Researcher: The target is the tail terminator.

Target sequence: MPRLNVMGELREILESALGGVPVRVDLPGERPGTVVVVRRCGGARQDALVDSPQVEVLMWAPTEAEAEGLAERVGDAMSRLPFTRGFCACEELEMRTDYDYVARSPRWYALYRLKTFQPKEG

Starting binder: SKKIKKLKKLLKKIKKLMKILIKVTSEDAADTFEFMLKNMKRVLKMPEEAMVNFITNALEMMKELAPEDYKEEVDKLIDEFEEIMEEDD

Modeller: All the structures and binding effects here are predicted, and none has been measured.

Researcher: What is the expected outcome of N57L in the binder's third helix, relative to the starting baseline?

Modeller: Binding is likely impaired. N57 hydrogen-bonds to the target's R85 and to the backbone of T84, G86 and F87. Leucine still touches this loop and reaches target F117, but it has no amide, so the lost hydrogen bonds probably explain the drop.

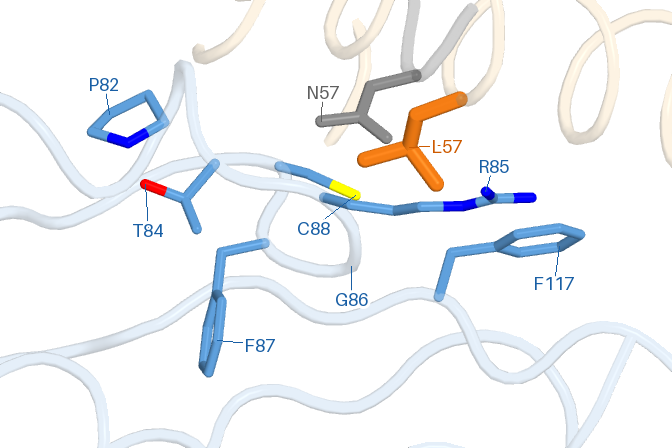
N57L near target T84 to C88, with the old side chain gray, the new one orange and target residues blue. These views use one predicted model apiece and draw its polar contacts as dashes; the description keeps to bonds found in a majority of the models.

Researcher: If we make N57F, do we lose affinity?

Modeller: Yes, predicted affinity falls sharply, and no reliable bound structure emerges. Phenylalanine cannot replace the amide's hydrogen bonds, and its ring may also crowd the target loop.

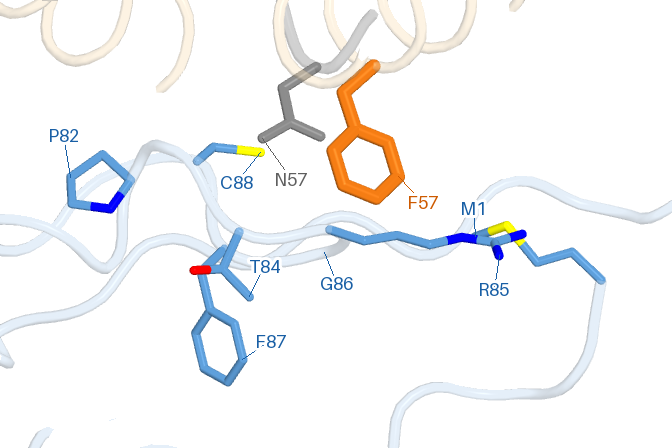
N57F beside target T84, R85, G86 and F87.

Researcher: Is N53S, a turn earlier in that helix, an upgrade or a downgrade?

Modeller: A predicted downgrade. N53 hydrogen-bonds to the backbone of target F83 and rests against T84 and R85. Serine only grazes F83 and R85, apparently too short to keep the bond. Binder N57 also loses its bond to target F87.

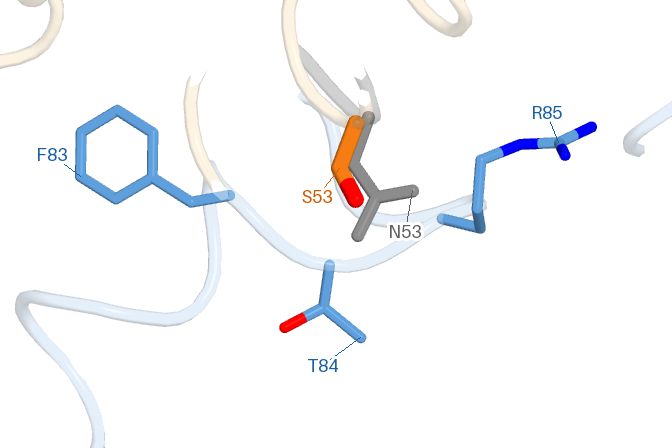
N53S with target F83, T84 and R85.

Researcher: Is M46V/N57W an improvement over the baseline?

Modeller: No, it is predicted to be a large step backward, with no dependable binding arrangement. The variant shortens a binder loop residue that touches target F83 and replaces the amide at 57 with a bulky ring. Earlier results make N57W a suspect, but the edits are not separated.

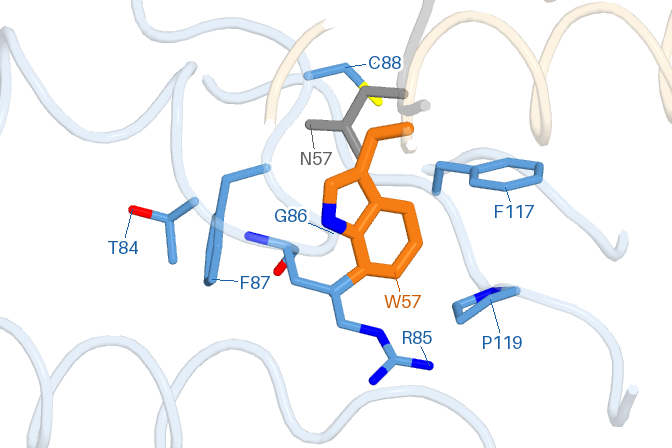
N57W near target T84 to C88, F117 and P119.

Researcher: Suppose the baseline acquires N57R/M61Y. Which way does binding move?

Modeller: Far downward, most likely. Binder M61 lies against target C88 and F117, whereas tyrosine leaves C88, touches L49 and V50, and hydrogen-bonds to target Q46 and D47. Arginine touches F117 but keeps none of N57's bonds, and binder N53 lets go of the loop too. The new contacts apparently cannot make up for that.

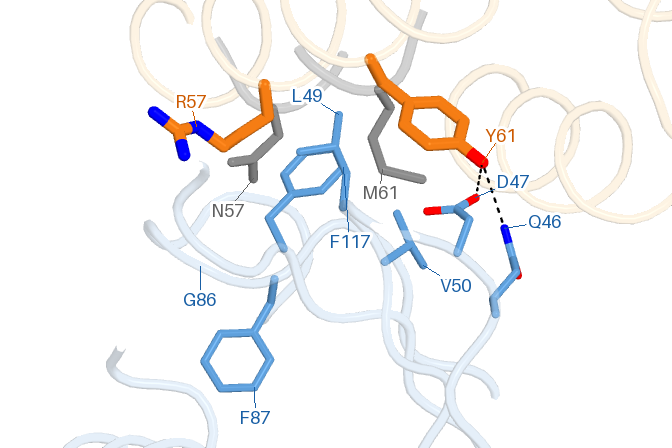
N57R/M61Y with target Q46, D47, L49, V50, G86, F87 and F117.

Researcher: Is binding impaired by N57P?

Modeller: Yes, severely in the prediction, which cannot place the binder with confidence. Proline removes the same hydrogen bonds and may also distort the third helix.

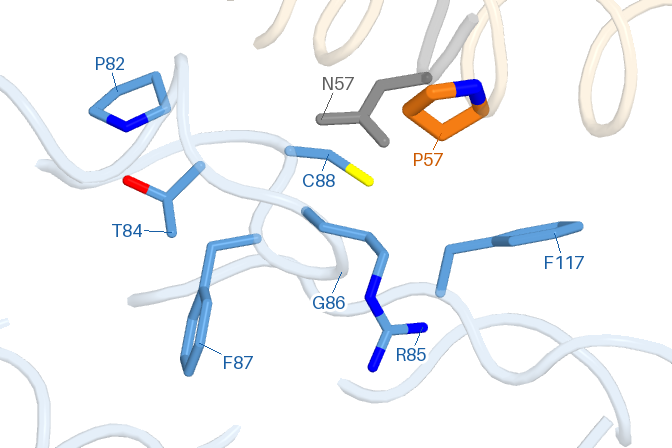
N57P next to target T84 to C88.

Researcher: What is expected of M46W/F54Y relative to the baseline?

Modeller: Binding is likely much worse. Both original residues touch target F83. Tryptophan contacts F83 and P82, but tyrosine only brushes target C88, and binder N39 and R42 no longer lie against F83. The added bulk seems to rearrange the packing around that ring, though this variant cannot show which edit is responsible.

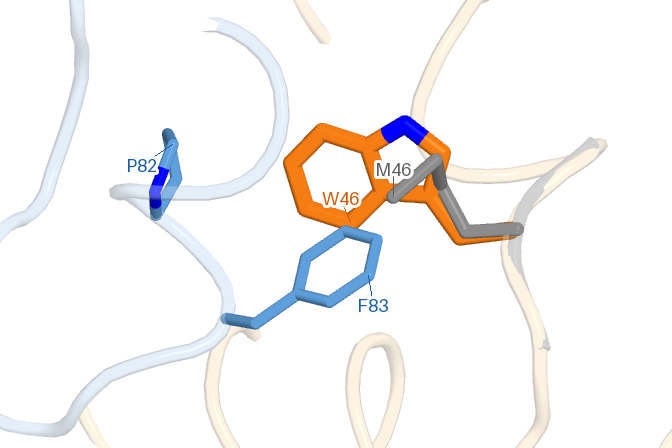
M46W with target P82 and F83, the old binder superimposed on the new pose.

Researcher: Do we lose affinity with F35T/N39R in the second helix?

Modeller: Yes, predicted affinity falls steeply. F35 covers target A89, E91 and K115, while threonine reaches only A89. Arginine trades N39's contacts with target P82 and F83 for a hydrogen bond to the C90 backbone. Like charges also meet: binder D31 nears target E91, and binder R42 nears target R80. Either edit could contribute.

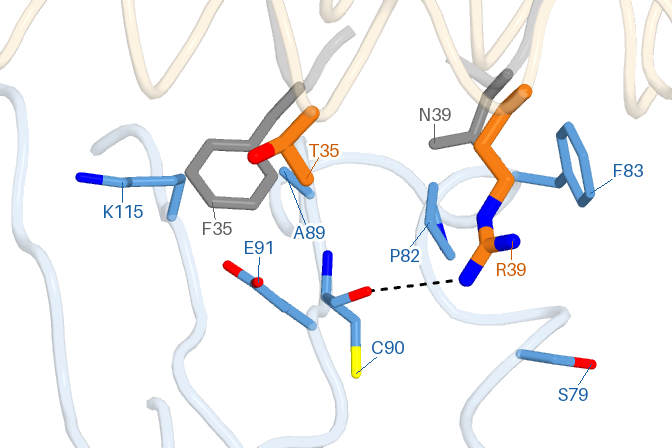
F35T/N39R among target P82, F83, A89, C90, E91 and K115.

Researcher: Would V43W/N53K be an upgrade or a downgrade?

Modeller: A large predicted downgrade, with no trustworthy complex to inspect. Binder V43 touches target F83, where tryptophan may not fit. Lysine removes the amide that bonds to F83's backbone and puts a positive charge near target R85. These are plausible causes only.

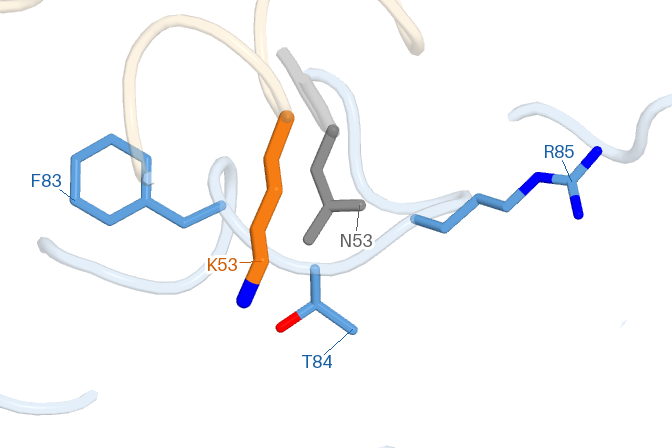
N53K beside target F83, T84 and R85.

Researcher: Does F54Y alone improve on the baseline?

Modeller: No, it is predicted to be on par. Tyrosine keeps the phenylalanine's contact with target F83, so the hydroxyl seems tolerated. That points to M46W, alone or in combination, as the trouble in the earlier pair. The baseline keeps F54.

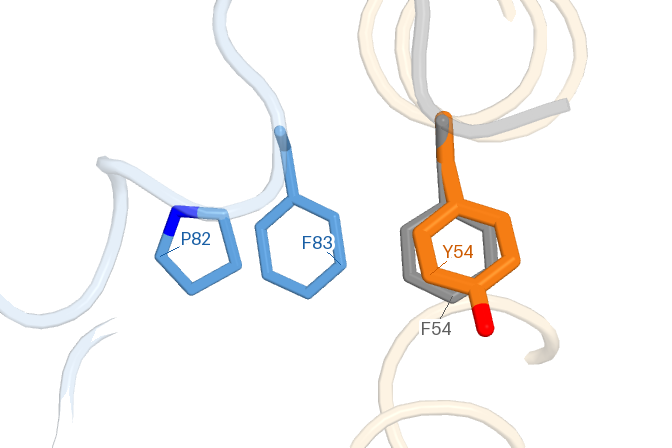
F54Y with target P82 and F83.

Researcher: Which way would binding move with M36I/N39M?

Modeller: Downward, most likely. Isoleucine preserves M36's contact with target C88, but methionine at 39 touches target P82 without F83. Binder N57 also loses its bond to target F87. A weaker hold on the loop may outweigh a new salt bridge from binder D31 to target R113, but neither edit can be singled out.

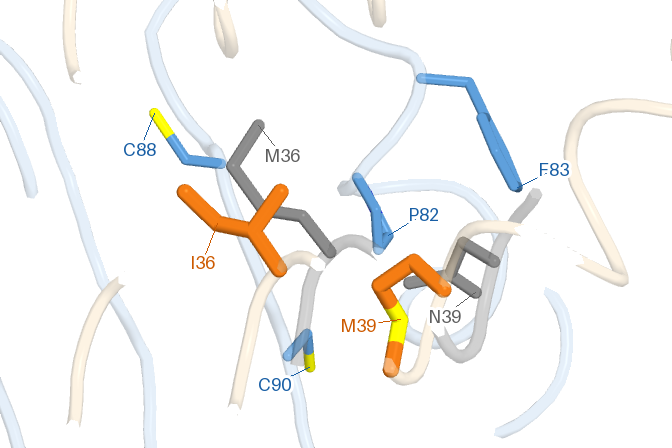
M36I/N39M near target P82, F83, C88 and C90.

Researcher: Is binding impaired by R42K/A50S?

Modeller: No, predicted binding is preserved. Lysine stays against target F83 but lacks R42's hydrogen bond to the target's S79 backbone, suggesting that bond is dispensable here. Serine, like binder A50, only skims F83. The baseline is still the starting design.

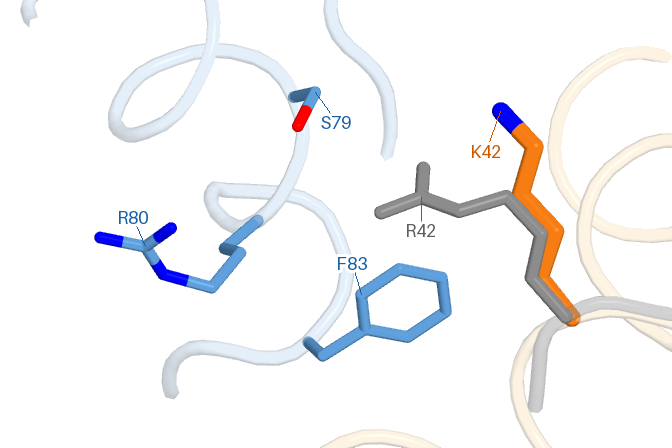
R42K with target S79, R80 and F83.

Researcher: What is the expected outcome of L65F?

Modeller: Binding is likely improved. L65, further along the third helix, has no consistent contact with the target. Phenylalanine reaches target V50 and F117, plausibly extending the hydrophobic interface, and binder T32 gains contact with target C88. Binder N53 stops touching target T84, but L65F comes out ahead and becomes the baseline.

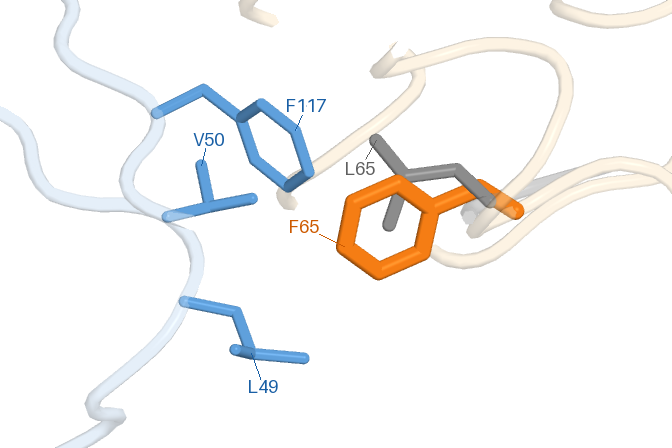
L65F with target L49, V50 and F117, the old binder superimposed on the new pose.

Researcher: If we add M40I, do we lose affinity?

Modeller: No, predicted affinity is kept. Neither side chain at this second-helix position has lasting contact with the target. Elsewhere, binder E64 gains a salt bridge to target K120 and binder N39 slips off target F83, with no clear net effect. The edit is not carried forward.

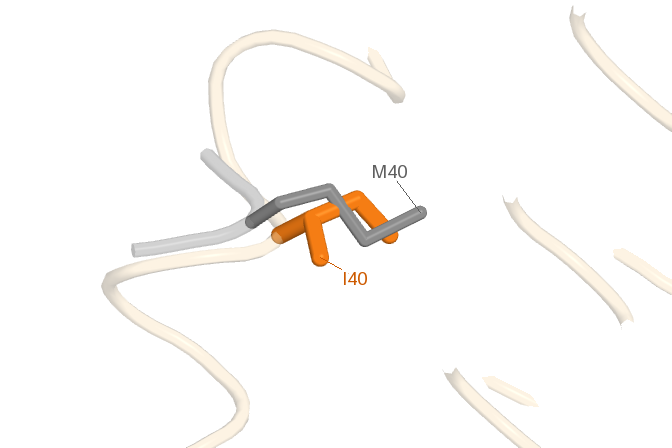
M40I, with no target residue close enough to be drawn.

Researcher: Is M36E an upgrade or a downgrade?

Modeller: A predicted downgrade. Glutamate touches target C88 just as methionine does, and binder E64 again pairs with target K120, so the contacts alone do not explain it. Placing a charge against the largely nonpolar cysteine may cost favorable hydration.

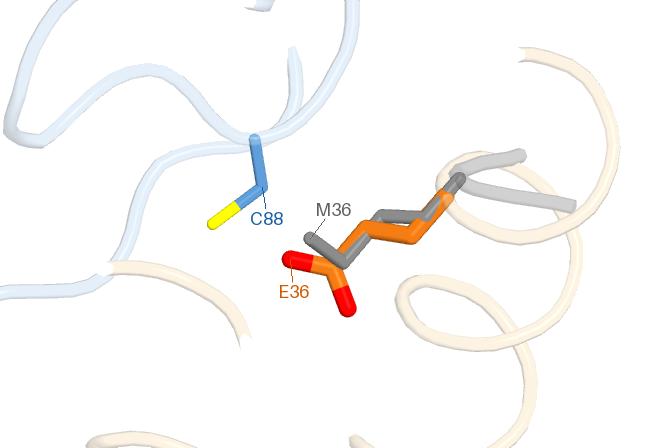
M36E beside target C88.

Researcher: Is F35L/M61I an improvement over the baseline?

Modeller: Yes, a predicted improvement, and both edits are kept. Leucine retains the contacts with target A89, E91 and K115, and isoleucine those with C88 and F117. Binder D31 gains a salt bridge to target R113, and binder N57 now touches target F117, while binder E64 and F65 lose contact with it. These compact hydrophobic side chains may let the helices seat better, but the credit cannot be divided.

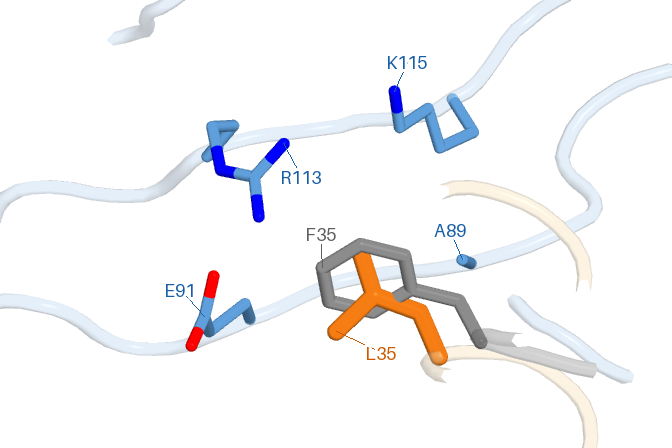
F35L with target A89, E91, R113 and K115.

Researcher: Which design is best overall?

Modeller: F35L/M61I/L65F, which has a confidently modelled interface and is predicted to bind far better than the start.

Final sequence: SKKIKKLKKLLKKIKKLMKILIKVTSEDAADTFELMLKNMKRVLKMPEEAMVNFITNALEIMKEFAPEDYKEEVDKLIDEFEEIMEEDD

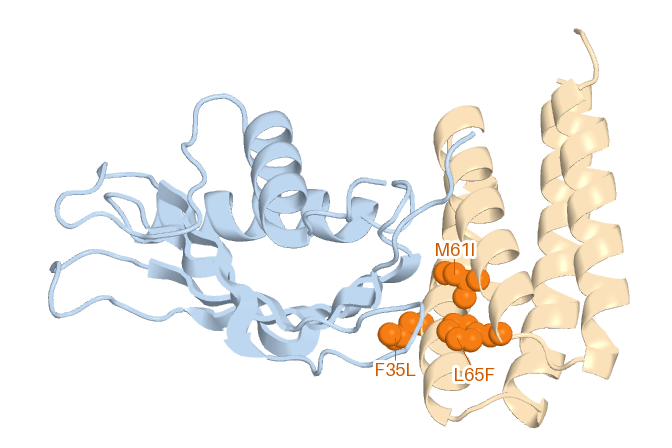
The whole final complex, with the target pale blue, the binder pale orange and side chains that differ from the start as orange spheres.

Researcher: What does this target want from a binder?

Modeller: The predictions favor asparagines at binder positions 53 and 57, hydrogen-bonding to the backbone of the target loop from F83 to G86. Every variant replacing either fares worse. Beside them, the target's F83 ring is surrounded by binder N39, R42, V43, M46, A50 and F54, with tyrosine tolerated at 54.

Hydrophobic side chains are favored on the flanks: binder L35 over target A89, E91 and K115, M36 against C88, I61 against C88 and F117, and F65, which in the final model lies against L49 and V50. Salt bridges line the edge, joining binder D31 to target R113 and K115, K38 to E91, E60 to R85, and E64 to K120, though no variant edits those binder residues.

The predictions argue against losing either asparagine or putting a negative charge at 36. More tentatively, since the evidence comes from paired edits, they disfavor tryptophan around target F83, a small polar residue at 35, and longer side chains at 39.